Interviewer: The site on this cupin domain-containing protein from Roseicella mixes proline and tryptophan rings with charged side chains and exposed loop backbone. How does a nanobody cover the greasy parts while satisfying the polar ones?

The target is: MHSHQVIDGTHLCFSDRCGTTARVAAQHRRQTATGPQDPKGRYAMDDVTIRPAAGRTTKPAPAASFTGTVLQDSLATPEAPSRTSATLVTFTPGARTNWHHHKTRQVLVATHGTGMVQVKGKPPRWLRAGDVAVVPPGIVHWHGAIAGQLFAHISFVETDGPDNTTWLEPVEEAEYRSVAVAPEG

The starting nanobody is: QVQLQESGGGLVQAGGSLRLSCAASGTIFPINWMGWYRQAPGKERELVAGINNEGYPNYADSVKGRFTISRDNAKNTVYLQMNSLKPEDTAVYYCAVVSVDRSRSGRQIDYWGQGTQVTVSS

Co-folded model of the target and the binder:
């Protein structure tokens, strides 16, 4: 696997492309071994890859970088020349990341429930299902669930190598509680 | 538009007390978070204290035990009681609130006060 990472969660390589079917034009099929291309390799490179949700393994997020129970599903890992890393992150009530920053921007797409995003030194923000947060490179922030509700988002980062994320201290309970309640209205 | 009116700053000797207040007016949107920030000359603005709509507070380490934040939701007003003031507390203090527009998109809007000077002489 690539990526040693730094963590916007955890990282995993996805290069399992044992494809099937000739999705490339169904013209005559040459049977001789004279073709320069491996049919399995060409098939994978010439078509879309579907990664079924039922085939994903959910795993706990690293305890050193999160408070509470947080679960992660790898959706996409970098595969050169692509640098895209995408992770579905599920926060149980009260769970959250440590303070952290990335060398590249982080995009959070909320998929379920209500959560928080807060830049260090700035007022808090709520993130509801369907909302998108864009955190610029180098900006120290945290995100997680509001109290009492499960929250999930997809996290996108462009990884620049194993040290893309710098994890800092946990968000202390009083600090969390001072912001992490459902907005009225 | 929410308008913030800060008051209570001024000059005080070390060891003294001041009480800042900040009243928010101008909109019916709920105020979901209120806080006090400060900025001393040559320094970055820092959070002093924050409080959510349920009254749970948080404080910067440098002010814990000396400052108390509270809010009156009926008046949309946040207070900062500052006791045992030190020269290092000298700064412009800013009120900040976050409001959510419940009538539509749920858009989140920050409002900042103009600041009130607190000067602590030794």
């Amino acid at each position: 696997m690539h990526s040693h990472q730094v963590i916007d969660g955890t990282h995993l390589c996805f290069s399992d492309r044992c494809g099937t079917t000739a999705r490339v034009a169904a013209q005559h099929r040459r049977q001789t071994a004279t073709g320069p291309q491996d049919p399995k390799g060409r098939y994978a490179m010439d078509d879309v890859t579907i990664r079924p949700a039922a085939g994903r393994t959910t795993k706990p997020a690293p305890a050193a970088s999160f408070t509470g129970t947080v679960l992660q599903d790898s959706l996409a890992t970098p595969e050169a020349p692509s640098r895209t890393s995408a992770t579905l992150v599920t926060f149980t009530p009260g769970a959250r990341t440590n303070w952290h920053h990335h060398k590249t921007r982080q995009v959070l797409v909320a998929t379920h429930g209500t959560g928080m995003v807060q830049v260090k030194g700035k007022p808090p923000r709520w993130l509801r299902a369907g909302d998108v947060a864009v955190v610029p490179p180098g900006i120290v922030h945290w995100h997680g669930a509001i109290a009492g509700q499960l929250f999930a988002h997809i996290s996108f980062v462009e990884t620049d190598g194993p040290d893309n994320t710098t994890w800092l201290e946990p968000v202390e309970e009083a600090e969390y509680r001072s912001v992490a309640v459902a907005p009225e209205g | 538009q929410v308008q913030l009116q800060e008051s209570g700053g001024g000059l005080v000797q070390a060891g003294g007390s001041l009480r800042l207040s900040c009243a928010a007016s101008g909109t019916i949107f709920p105020i979901n978070w209120m806080g006090w920030y400060r900025q001393a000359p040559g320094k970055e603005r820092e959070l002093v204290a924050g409080i959510n709509n349920e009254g749970y507070p948080n404080y910067a380490d440098s002010v814990k035990g000396r400052f108390t934040i509270s809010r009156d939701n009926a008046k949309n007003t946040v207070y900062l009681q500052m006791n045992s003031l030190k020269p290092e507390d000298t700064a412009v203090y800013y009120c900040a609130v976050v409001s959510v527009d419940r009538s539509r998109s749920g858009r989140q809007i920050d409002y900042w006060g103009q600041g009130t000077q607190v000067t602590v002489s030794s």

Designer: We can take it mutation by mutation, numbering each chain sequentially, without an antibody scheme. Every structure and outcome here is a computer prediction, not a measurement. Mutations are always in the binder, and the parent sequence is the best design so far.

Interviewer: Take V100F, in CDR3, where valine grazes target Trp126, Arg128 and Pro183. My colleague expects poorer binding. Is that so?

Designer: No, predicted binding is stronger, and this becomes the parent sequence. The ring packs against all three, probably filling space valine leaves empty. Binder Asn32 also gains a hydrogen bond to the target's Glu184 backbone.

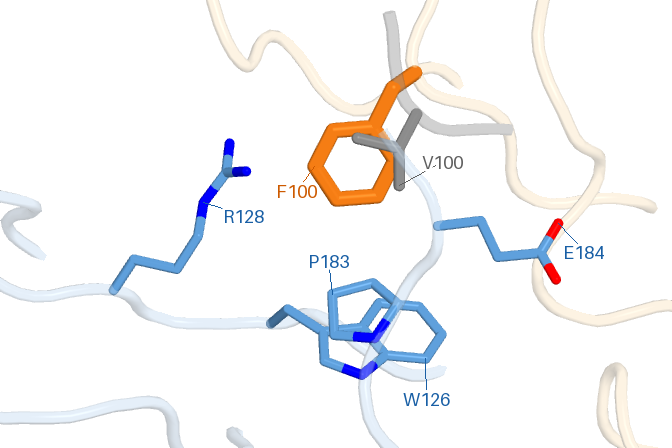
V100F near target Trp126, Arg128 and Pro183, with the old side chain gray, the new one orange and the target blue. The close-ups each come from a single predicted structure, whose polar contacts are dashed; only those that persist from model to model count as bonds in the text.

Interviewer: Suppose we introduce P57A+F100L+D110L. Pro57 in CDR2 brushes target Ala174 and Ser178, Phe100 has those three partners, and CDR3's Asp110 touches target Pro123 and forms a salt bridge with Arg125. What happens?

Designer: Predicted binding falls sharply. Ala57 contacts change little, but Leu100 reaches only target Pro183, and Leu110 keeps Pro123 without the salt bridge. Either loss could be responsible.

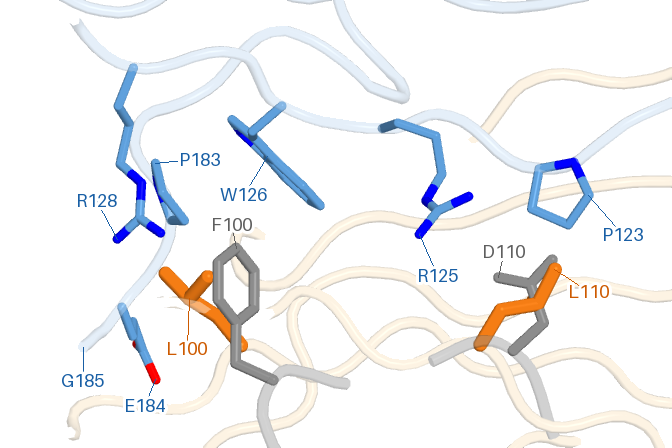
F100L and D110L near target Pro123, Arg125, Trp126 and Pro183.

Interviewer: Asn52 in CDR2 hydrogen-bonds to the target's Arg177 backbone and rests against Ser178 and Val181. Would N52L hurt the grip?

Designer: Yes, severely in the prediction, which finds no reliable bound arrangement. Leucine is similar in size but cannot make that hydrogen bond, a likely cause.

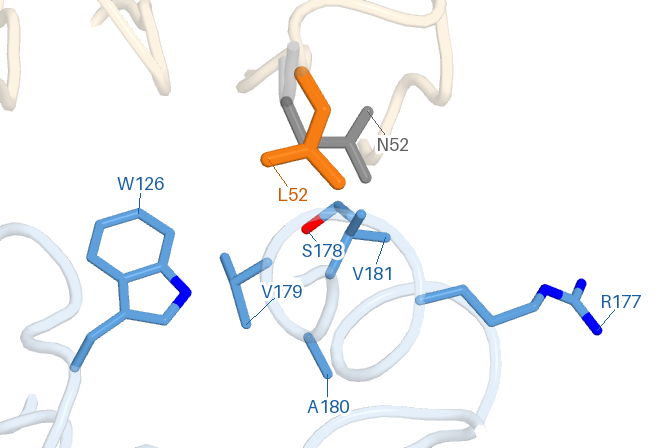
N52L near target Arg177, Ser178 and Val181.

Interviewer: Does N32H+F100W+D110V lose or gain affinity? Besides its backbone bond, CDR1's Asn32 contacts target Trp126 and Pro183; Phe100 and Asp110 sit as before.

Designer: It loses predicted affinity. His32 keeps the packing but drops the hydrogen bond, Trp100 misses target Trp126, and Val110 touches Arg125 without pairing charges. New contacts from binder Trp33 and Tyr37 apparently cannot compensate.

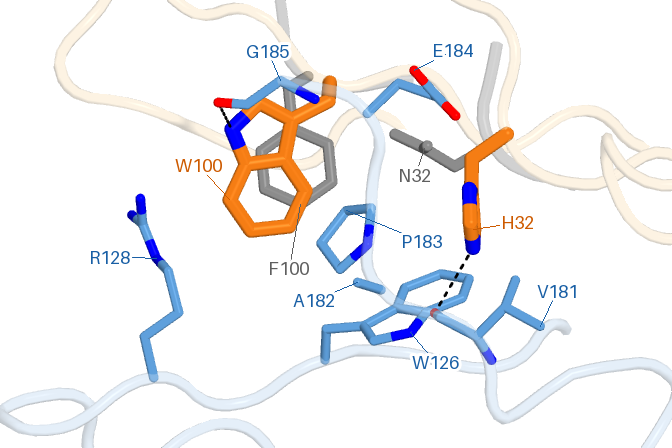
N32H and F100W near target Trp126, Arg128, Pro183 and Glu184.

Interviewer: What is the net effect of F100L+Q108R+D110E? Alongside Phe100 and Asp110, CDR3's Gln108 lies against target Arg125 and Trp126, hydrogen-bonding to the latter's backbone.

Designer: A large predicted loss, with no dependable complex. Arginine beside target Arg125 may be repelled, though the lost ring or longer acid could also matter.

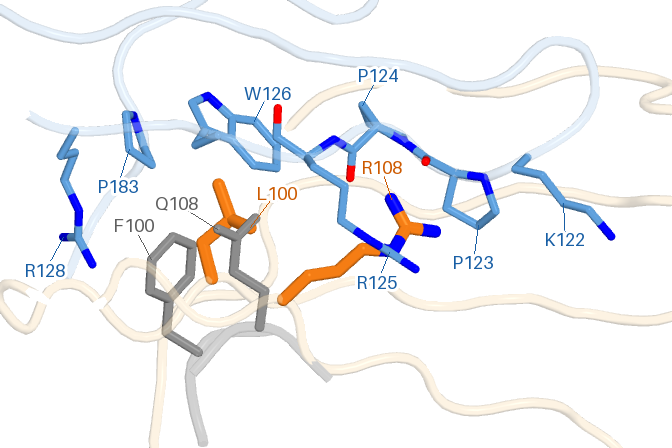
Q108R and F100L overlaid on the parent's pose, near target Arg125, Trp126 and Arg128.

Interviewer: Ala96, at the base of CDR3, has no steady target contact. Which way does A96L shift affinity?

Designer: Upward, by prediction, so it joins the parent sequence. Leucine reaches target Pro123, and that hydrophobic contact seems to outweigh some packing lost by binder Tyr56 and Asp110.

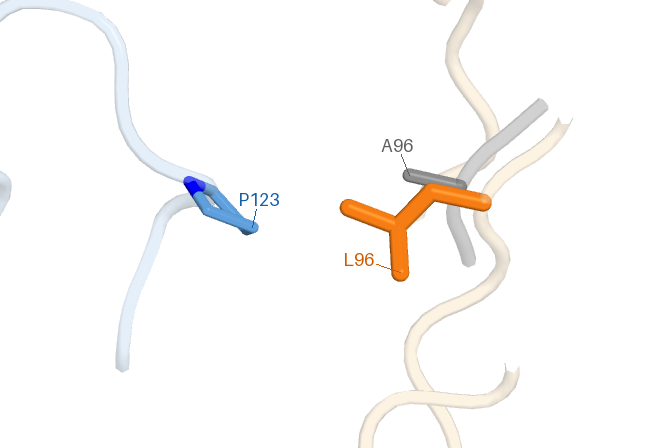
A96L beside target Pro123.

Interviewer: Tyr56 in CDR2 leans on target Arg177. Is my colleague justified in expecting weaker binding from Y56S?

Designer: No, predicted binding is comparable, and the parent sequence stays. Serine only skims target Arg177 and Ser178, while binder Asn53 gains a hydrogen bond to the target's Ala182 backbone. The ring appears dispensable.

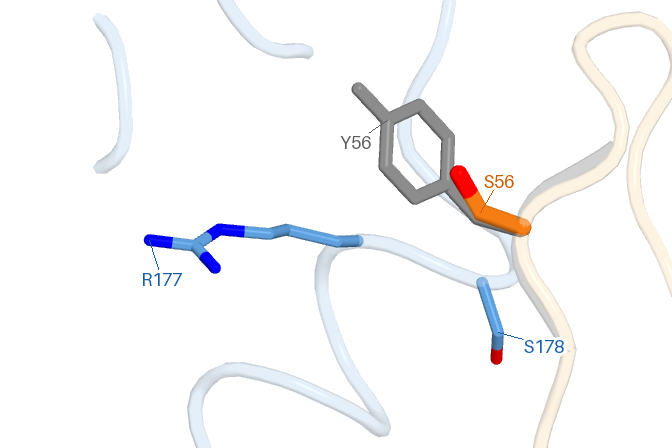
Y56S beside target Arg177 and Ser178.

Interviewer: Pro30 in CDR1 contacts target Glu184. What happens with P30H?

Designer: Predicted binding stays put, so proline remains. Histidine touches both Glu184 and Gly185, but extra contact at the target's very end may be worth little.

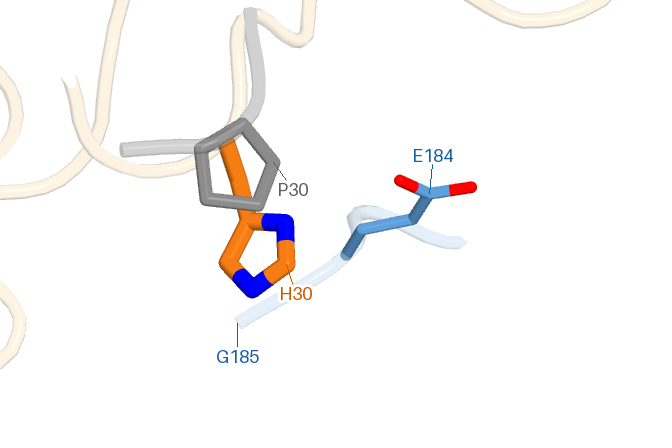
P30H beside target Glu184 and Gly185.

Interviewer: Would N52R+R102K+D110T weaken the hold? Asn52 has its backbone bond, CDR3's Arg102 grazes target Gly185, and Asp110 pairs with target Arg125.

Designer: Yes, greatly, according to the model, and no convincing pose emerges. Two polar attachments change together, so the blame cannot be divided.

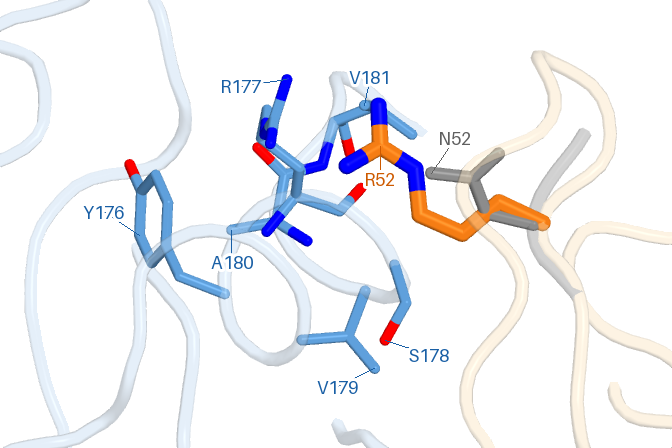
N52R overlaid on the parent's pose, near target Arg177, Ser178 and Val181.

Interviewer: Is I51S+N52Y+G106Y a gain or a loss? Flanking Asn52 and its hydrogen bond, Ile51 brushes target Ser178, while CDR3's Gly106 brushes target Arg128.

Designer: A heavy predicted loss, again without a trustworthy pose. Tyrosine may crowd the space at 52, although the other mutations could disturb the binder's loops.

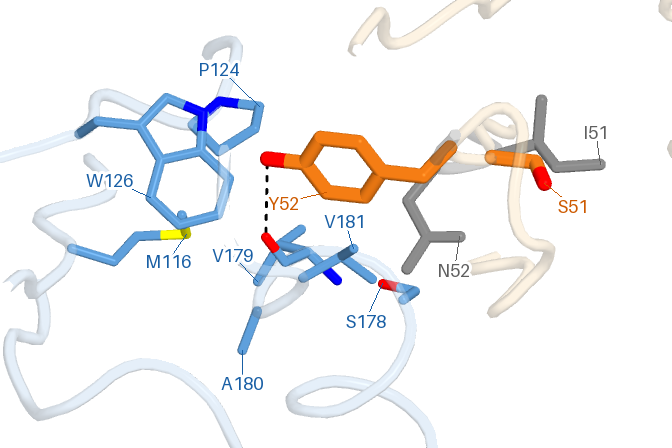
N52Y and I51S near target Ser178, Val179 and Val181.

Interviewer: Trp33 in CDR1 covers target Pro123 and Pro124. What is the net effect of W33F?

Designer: A large drop in predicted binding. Phenylalanine touches target Pro124 and Val179 but leaves Pro123. Binder Val98 loses Pro123 too, and framework Tyr37 loses its hydrogen bond to the target's Gly121 backbone. Tryptophan's broader ring probably seats this whole patch.

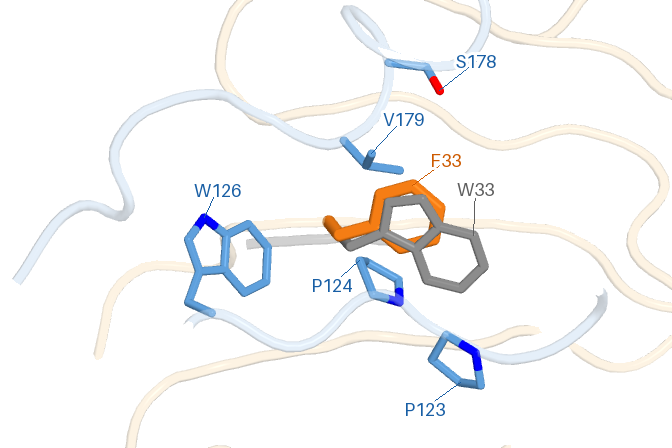
W33F near target Pro123, Pro124 and Val179.

Interviewer: Val98 in CDR3 also sits against target Pro123. Which direction does V98F take affinity?

Designer: Steeply downward, the model says. The ring meets target Pro124 and Trp126 instead. Despite new hydrogen bonds elsewhere, binder Pro30 and Asn32 lose target Glu184, and Asn32 loses Trp126, suggesting that the bulk displaces CDR1.

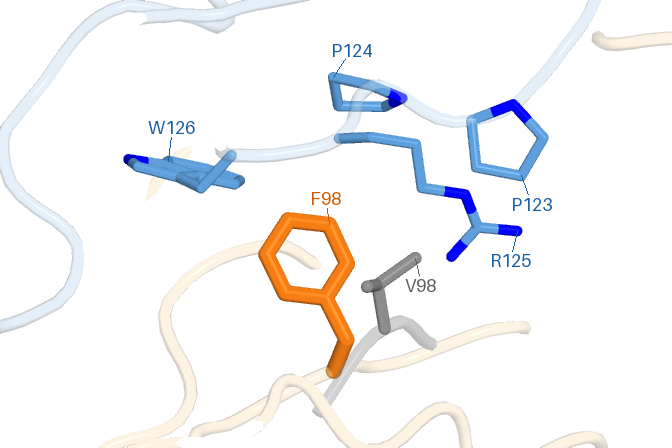
V98F near target Pro123, Pro124 and Trp126.

Interviewer: Consider Y56S+F100Y+D101E. Tyr56 contacts target Arg177, Phe100 meets target Trp126, Arg128 and Pro183, and CDR3's Asp101 has no steady partner. Does it bind more poorly, as my colleague expects?

Designer: No, predicted binding improves, and all three enter the parent sequence. Tyr100 keeps target Trp126 and Pro183 and hydrogen-bonds to Arg128. Binder Arg102 adds a backbone hydrogen bond to that arginine, though their like charges come close. Ser56 makes only light contact and Glu101 nothing steady, so the hydroxyl of Tyr100 is a plausible explanation, but it is never isolated.

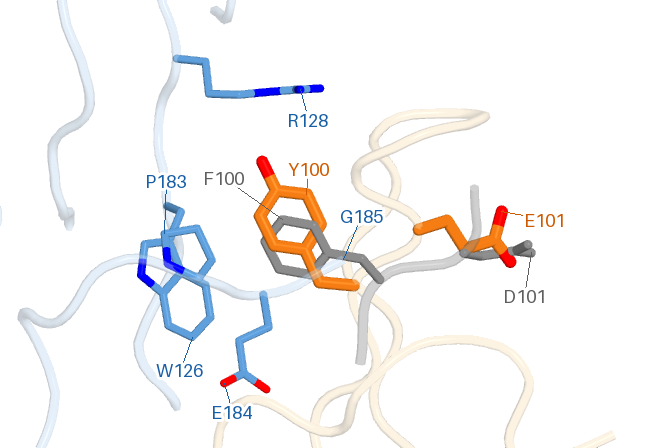
F100Y and D101E near target Trp126, Arg128 and Pro183.

Interviewer: What happens with N52Y alone, replacing the amide bonded to the target's Arg177 backbone?

Designer: Predicted binding decreases drastically, leaving no credible pose. Tyrosine can hydrogen-bond, but presumably cannot fit where the short amide does.

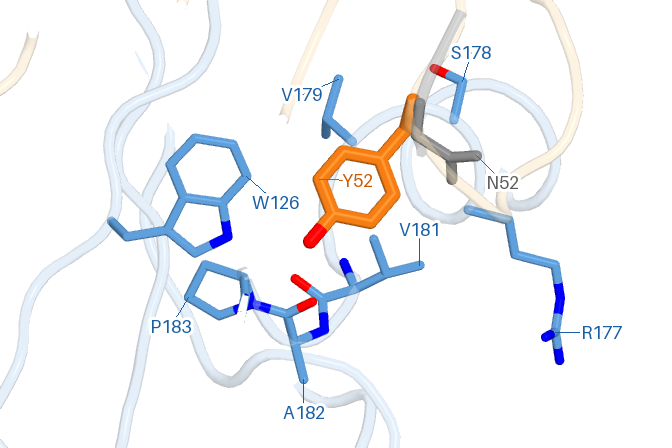
N52Y overlaid on the parent's pose, near target Arg177, Ser178 and Val181.

Interviewer: Would D110L alone hurt, given Asp110's salt bridge to target Arg125?

Designer: Yes, the predicted weakening is large, and the model cannot place the binder with confidence. This isolates position 110 and suggests that hydrophobic contact cannot replace the charge pair.

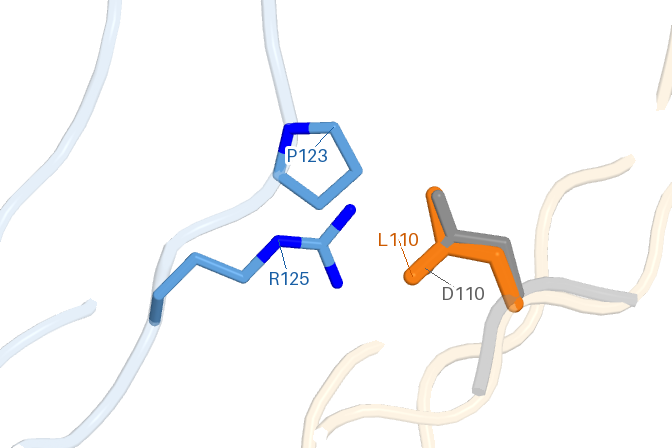
D110L overlaid on the parent's pose, near target Pro123 and Arg125.

Interviewer: Does N53H+P57Q+V98E lose or gain? CDR2's Asn53 skims target Val181, Ala182 and Glu184, Pro57 skims Ala174 and Ser178, and Val98 contacts Pro123.

Designer: It loses much predicted affinity and docks differently. His53 meets target Thr77, Pro78 and Ser85, Gln57 grazes Pro62, and Glu98 pairs with Lys59. A charge facing target Pro123 may spoil the original fit, though the three mutations are not separated.

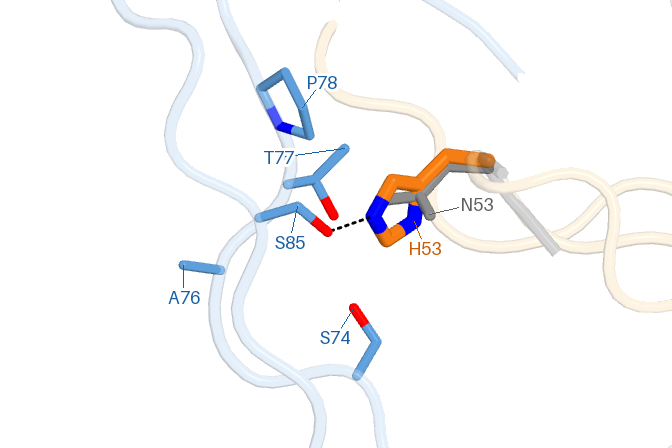
N53H, with the two binders superimposed, near target Thr77, Pro78 and Ser85.

Interviewer: What is the net effect of W33M+I51N+N52F? Trp33 covers the two target prolines, Ile51 brushes target Ser178, and Asn52 holds the target's Arg177 backbone.

Designer: A severe predicted loss, with no well-defined complex. Removing both the broad ring and the amide probably undermines two anchors at once.

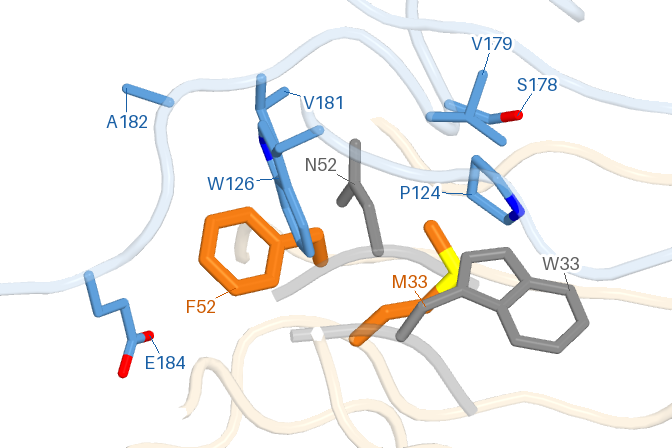
N52F and W33M near target Pro124, Ser178 and Val181.

Interviewer: Which candidate is best overall?

Designer: The one carrying Y56S+A96L+V100Y+D101E relative to the start. Its predicted binding is far better, and its modelled interface is confident.

Its sequence is: QVQLQESGGGLVQAGGSLRLSCAASGTIFPINWMGWYRQAPGKERELVAGINNEGSPNYADSVKGRFTISRDNAKNTVYLQMNSLKPEDTAVYYCLVVSYERSRSGRQIDYWGQGTQVTVSS

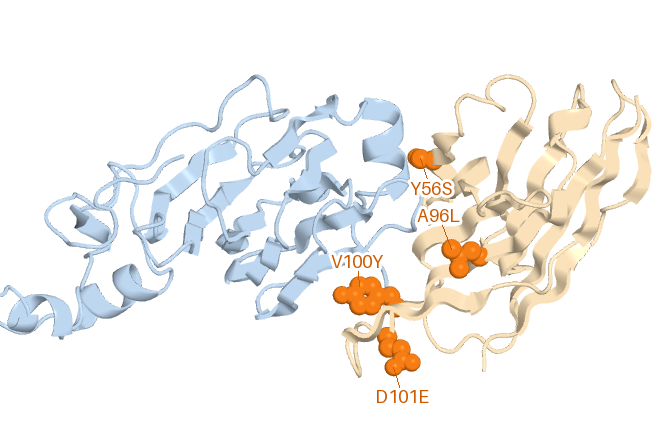
The final complex, with the target pale blue, the binder pale orange and side chains that differ from the start as orange spheres.

Interviewer: So what does this target want?

Designer: The predictions favor hydrophobic cover for target Pro123, from the binder's broad Trp33, compact Val98 and longer Leu96. They favor phenylalanine or tyrosine at binder position 100, against target Trp126, Arg128 and Pro183, with tyrosine in the best design. They also favor two polar anchors: Asn52 on the target's Arg177 backbone and Asp110 on target Arg125. Binder Asn32 and Gln108 bond to target backbone too, though neither is changed alone.

Positions 30 and 56 tolerate the substitutions tried. Avoid greasy or bulky replacements at 52, removing the charge at 110, shrinking the ring at 33, and bulk or, less certainly, charge at 98.